Scientist: The target is an ArsR/SmtB family metalloregulator, a transcription factor, or possibly one domain of it. The binder is a nanobody, numbered sequentially along its chain.

Target: MLSALGNAKRLLALCRLMDREMAVGALAEAVGLGQSALSQHLARLRDLGIVATRRDGQTIYYRLASDDARRLIGVLYDIYCR

Starting nanobody: QVQLQESGGGLVQPGGSLRLSCTASESIRRIVIRGWYRQISGKERELVARIVLFLDLTDYSDSVKGRFTITRDNTKNTVYLQMNSLKRGDTAVYYCNAIMLRSGRLESIWGQGTQVTVSS

Structure prediction before any mutation:
Amino acid sequence: MLSALGNAKRLLALCRLMDREMAVGALAEAVGLGQSALSQHLARLRDLGIVATRRDGQTIYYRLASDDARRLIGVLYDIYCR
Amino acid sequence: QVQLQESGGGLVQPGGSLRLSCTASESIRRIVIRGWYRQISGKERELVARIVLFLDLTDYSDSVKGRFTITRDNTKNTVYLQMNSLKRGDTAVYYCNAIMLRSGRLESIWGQGTQVTVSS
């Protein structure tokens, strides 16, 4: 149940990536998640091909990996957040 | 090729229950959504239930909310549809579905379907 309470925030973090890429710290702050927990989630999503990364110096930015990943997240937002 | 195998369909009286099972091959690591759809004779295939695996979120069509439950057993690569309080209008071929994200593309995989008949 604790993971279920955080699942909406995890979806909202992905929705923030619809507009632009973001570093994990900014995402965590924006949705009120712990940065460590969000980082583990994003790593799993990268393995699934939902998100991709870009390195700028020592900062890693996350983005939605493809148009199909964007469509997936958009549909999920409509189902679960509206 | 990835395969989905359904089981558990059959004939049941109104008010009865059935549990459908759908097992995926062990090679399916990129599955993002598992779900159940049904096709009522003469109609288009429609959503019944889905589970978004990476978010652990479920969704149900209005016609089955409160009566049907989707669950999963990750150790068996299996999803279940528990169907309670069955009505004649639930008679359909039920298809399991898996959506994969492979090389940046969404791919949909379907089982062969299992018949559920609700009749007295």

Where is the site?

Colleague: It is mostly helical, including target N7, R10, L11, L45, L48, D68, L72, L76 and Y80, with G49, I50 and S66 in loops. All structures and binding effects here come from computation, not measurement.

Scientist: Which way does binding move with R to Y at position 30 and F to K at position 54 of the binder?

Colleague: Sharply downward, by prediction, with no reliable pose, so neither edit is kept. Binder R30 only grazes target L48, but F54, in CDR2, nestles among target L45, L48, I50, L72, I73 and L76. A charge probably suits that greasy patch poorly, though the pair doesn't isolate it.

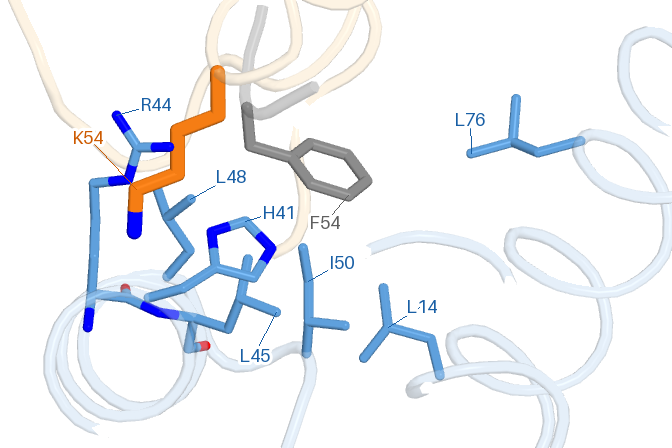
F to K at position 54, overlaid on the earlier pose near target L45, I50 and L76, with the old side chain gray, the new orange and target residues blue. Dashes in these pictures mark polar contacts in a single prediction; the text goes by what most predictions agree on, which may be fewer bonds.

Scientist: Does the variant with V to L at position 32 gain or lose affinity?

Colleague: It gains predicted affinity and becomes the working design. In CDR1, valine only brushes target I50 and L72, whereas leucine rests against L48 and I50, presumably thanks to its longer reach. Binder L101 also picks up target A69.

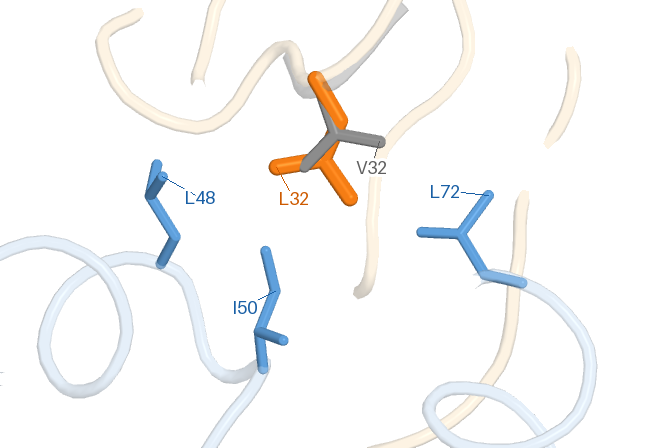
V to L at position 32, with target L48, I50 and L72.

Scientist: What is the verdict on R to M at position 34 with L to M at position 57?

Colleague: Favourable; modelled binding goes up, and both edits carry forward. Position 34 makes no lasting contact either way. In CDR2, M57 keeps leucine's contact with target Y80 and adds N7, while binder L101 loses A69. Methionine's flexibility may help, but neither edit can take sole credit.

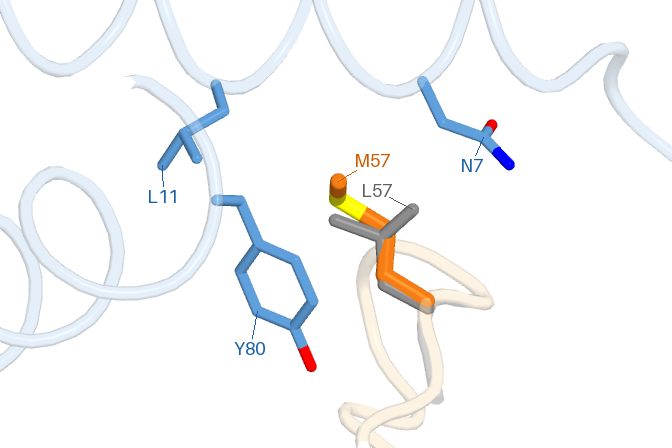
L to M at position 57, with target N7, L11 and Y80.

Scientist: Do M to K at position 100 and L to M at position 101 compromise recognition?

Colleague: No, predicted recognition improves, and both join the working design. In CDR3, position 100 stays off the target, while 101 trades target G49 and I50 for G49, D68 and A69. Methionine may fit that edge better, though the lysine could also contribute.

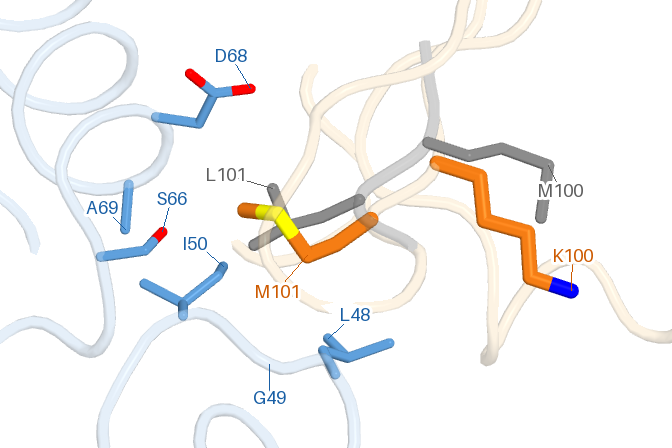
M to K at position 100 and L to M at position 101, near target G49, I50, D68 and A69.

Scientist: Would the nanobody bind better or worse after R to K at position 105?

Colleague: Neither, it is predicted to be similar, so arginine stays. This CDR3 arginine forms a salt bridge with target D68, which lysine scarcely reaches. The bridge apparently adds little, at least while the positive charge remains.

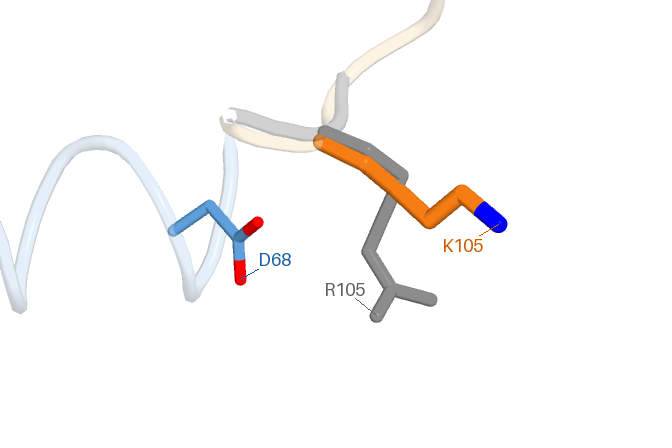
R to K at position 105, with target D68.

Scientist: In which direction does I to L at position 31 shift binding?

Colleague: No real shift is predicted, and isoleucine stays. Neither isomer engages the target steadily from this CDR1 position.

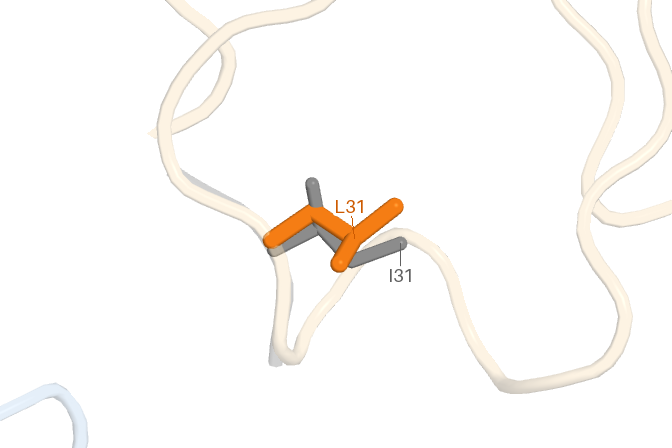
I to L at position 31, with no target residue close enough to draw.

Scientist: Is affinity gained or lost with R to V at position 102 and E to Q at position 107?

Colleague: Neither; computed affinity is about unchanged, and the pair is left out. Two CDR3 charges disappear, but neither position holds a target contact before or after.

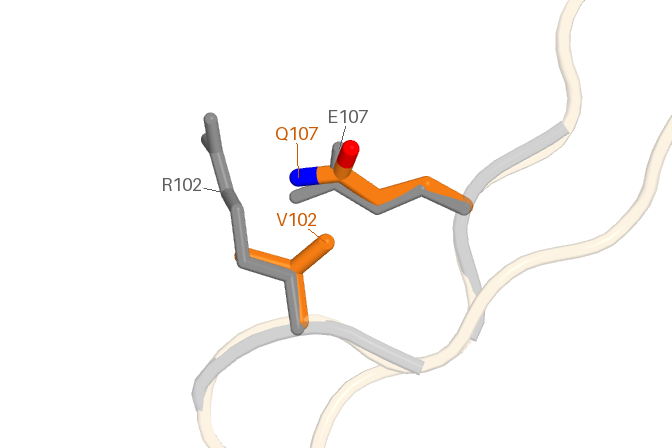
R to V at position 102 and E to Q at position 107, with no target residue nearby.

Scientist: How would you judge D to G at position 56?

Colleague: Unfavourable; predicted binding goes down, so aspartate stays. Its backbone hydrogen bond to target N7 fades to a faint touch. Binder T58 loses its bond to target Y80, and D59 leaves I79 and Y80, although F54 gains R10, L48 and I73. Glycine's freedom may let CDR2 slip.

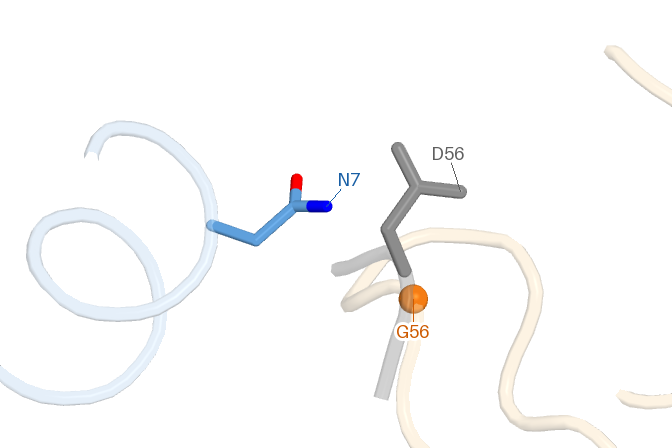
D to G at position 56, with target N7.

Scientist: Does F to R at position 54 impair recognition?

Colleague: Yes, severely in the prediction, and phenylalanine stays. Its ring lies against target L45, I50, L72 and L76; with arginine, no dependable pose emerges. This edit comes alone, strengthening the inference that the patch rejects a positive charge.

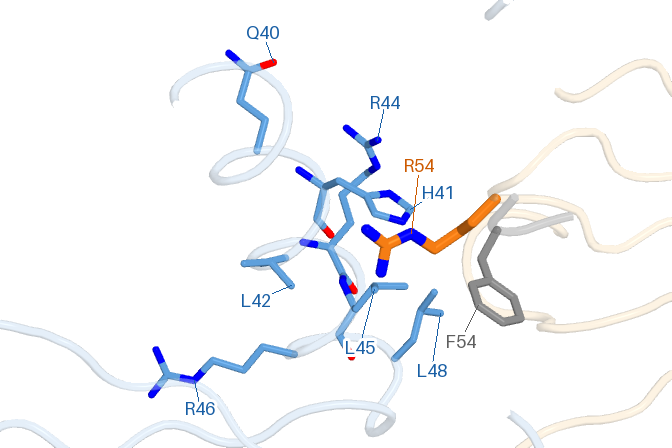
F to R at position 54, overlaid on the earlier pose near target H41, R44, L45 and L48.

Scientist: Is binding better or worse with R to V at position 102 alone?

Colleague: Neither, it is expected to be similar, and arginine stays. Again, neither side chain settles against the target.

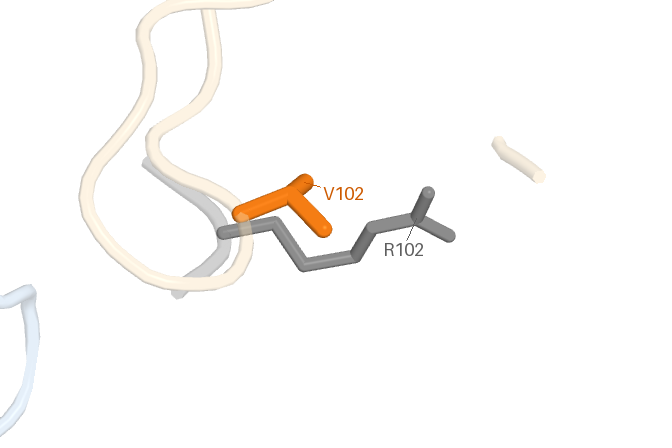
R to V at position 102, with no target residue in range.

Scientist: Where does binding go with M to N at position 57 and M to Y at position 101?

Colleague: Steeply downward, by prediction, without a trustworthy pose, so both methionines stay. M57 meets target N7 and Y80, and M101 meets G49, D68 and A69. Asparagine may be too short and polar, or tyrosine too bulky; the variant can't say which.

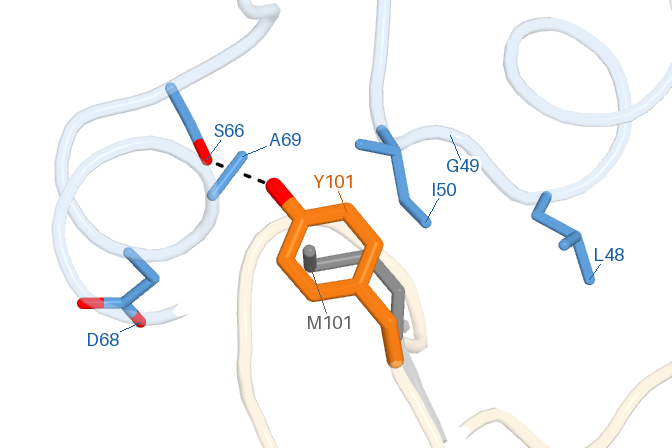
M to Y at position 101, with target G49, I50, D68 and A69.

Scientist: Does the variant with R to L at binder position 50 gain or lose affinity?

Colleague: It loses a great deal of predicted affinity and is dropped. This CDR2 arginine only skims target I79 and Y80, yet with leucine the nanobody docks differently, placing it against target A8, K9 and L12. Arginine's faint contacts don't explain so large an effect.

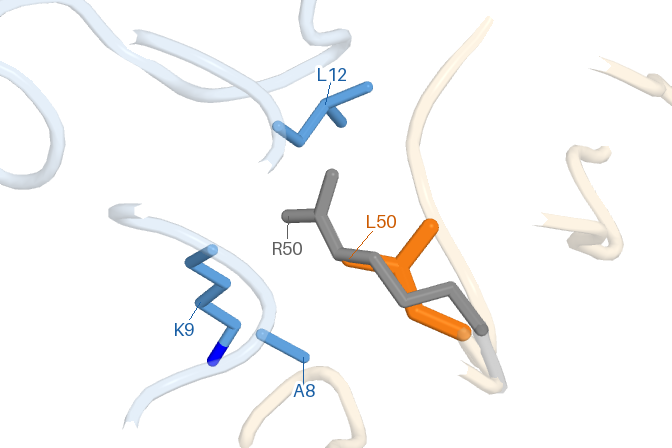
R to L at position 50, with the old binder overlaid on the new pose near target A8, K9 and L12.

Scientist: What verdict would you give L to D at position 32 with D to N at position 59?

Colleague: Strongly unfavourable; predicted binding plunges, no convincing pose remains, and neither edit is kept. Aspartate puts a charge where leucine meets target L48 and I50, a plausible culprit. But CDR2's D59 lies against target I79 and Y80, so losing it may matter too.

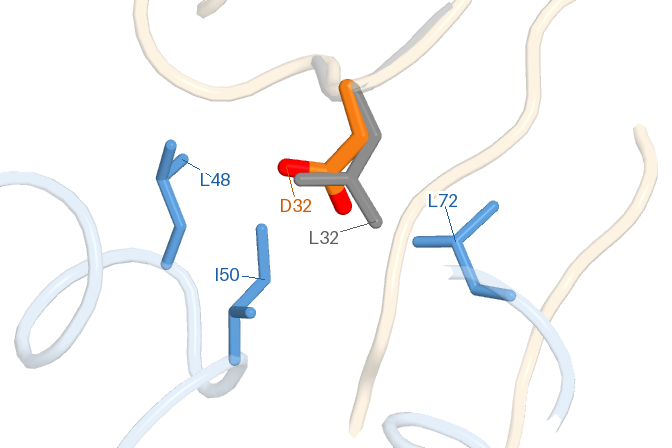
L to D at position 32, overlaid on the earlier pose near target L48, I50 and L72.

Scientist: Do L to Y at position 55 and R to F at position 105 compromise recognition?

Colleague: Yes, modelled recognition suffers, and both are discarded. Tyrosine keeps leucine's contacts with target N7, R10 and L11, reaches L14, and hydrogen-bonds to H41 and the R10 backbone. However, binder F54 gives up target L72 and L76 while gaining L48, D56 loses its bond to N7, and F105 forms no salt bridge with D68. The new contacts may come at the cost of unseating F54, though either edit could be responsible.

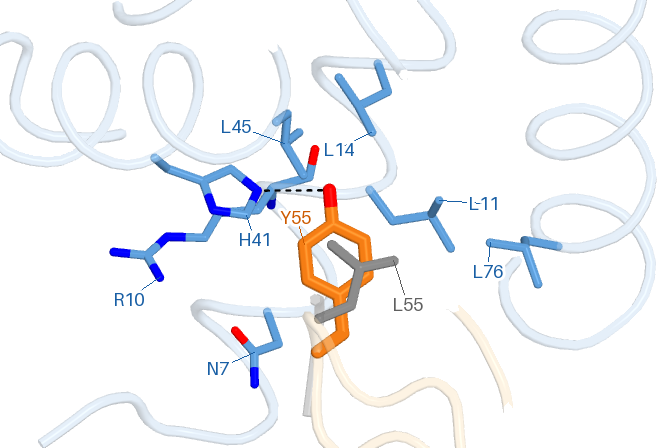
L to Y at position 55, with target N7, R10, L11, L14 and H41.

Scientist: After T to L at position 58, would the nanobody bind better or worse?

Colleague: Neither, it is expected to bind much as before, so threonine stays. This CDR2 position hydrogen-bonds to target Y80 through backbone, which leucine preserves.

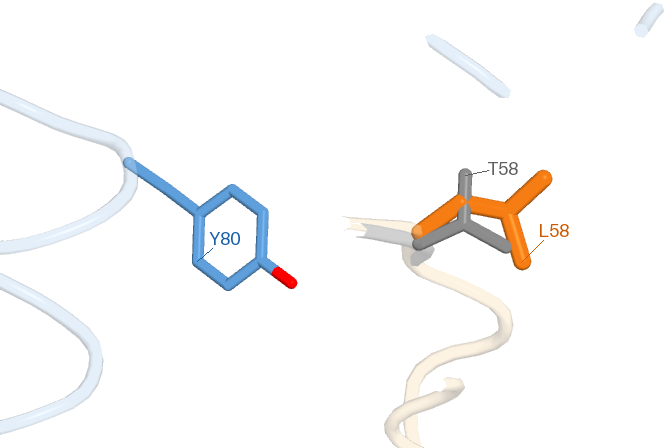
T to L at position 58, with target Y80.

Scientist: Which way does binding move with L to W at position 32 and I to W at position 33?

Colleague: Far downward, by prediction, so neither is kept. In CDR1, W32 adds target G49, A69, L72 and a hydrogen bond to the L48 backbone. W33 presses against L72, V75 and L76, where isoleucine hardly makes contact. Yet binder F54 loses L72 and L76, despite gaining R10 and L48, and V52 loses Y80. The two large rings probably crowd CDR2 out of place.

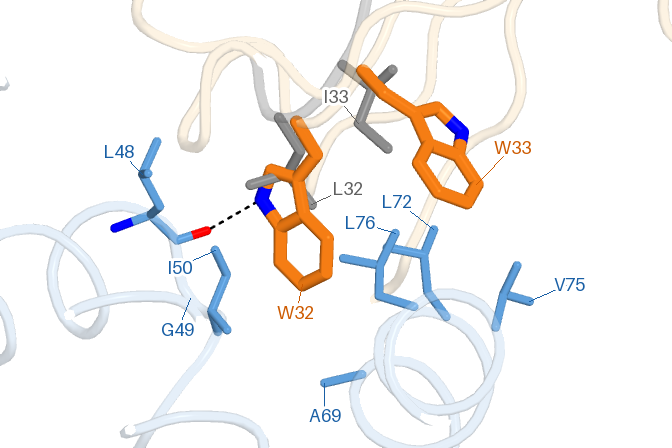
L to W at position 32 and I to W at position 33, near target L48, I50, L72, V75 and L76.

Scientist: Which design is best overall?

Colleague: The working design with L32, M34, M57, K100 and M101. Its predicted binding is far better than the start's, with a confidently modelled interface.

Final nanobody: QVQLQESGGGLVQPGGSLRLSCTASESIRRILIMGWYRQISGKERELVARIVLFLDMTDYSDSVKGRFTITRDNTKNTVYLQMNSLKRGDTAVYYCNAIKMRSGRLESIWGQGTQVTVSS

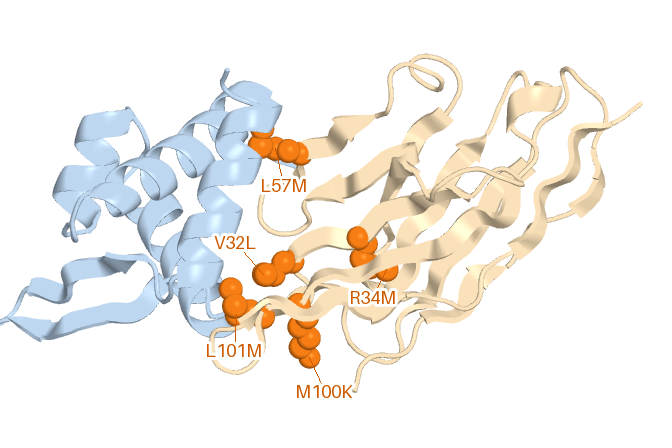
The final complex, with the target pale blue, the binder pale orange and side chains changed from the start as orange spheres.

Scientist: What does this target want from a binder?

Colleague: The predictions favor a hydrophobic centre: binder F54 against target L45, I50, L72 and L76, flanked by V52 and a medium-sized leucine at 32. Around it, binder L55, D56 and T58 make backbone bonds to target N7 and Y80, while G104 and L106 do so with S66 and D68. Flexible methionines at 57 and 101 appear to suit the edges, though each arrives with another edit.

They also favor keeping binder R50 and D56, and tolerate the swaps tried at 31, 58, 102 and 107, as well as lysine at 105. They argue against positive charge at 54, probably negative charge at 32, and bulky aromatics that add contacts while pulling F54 off target L72 and L76.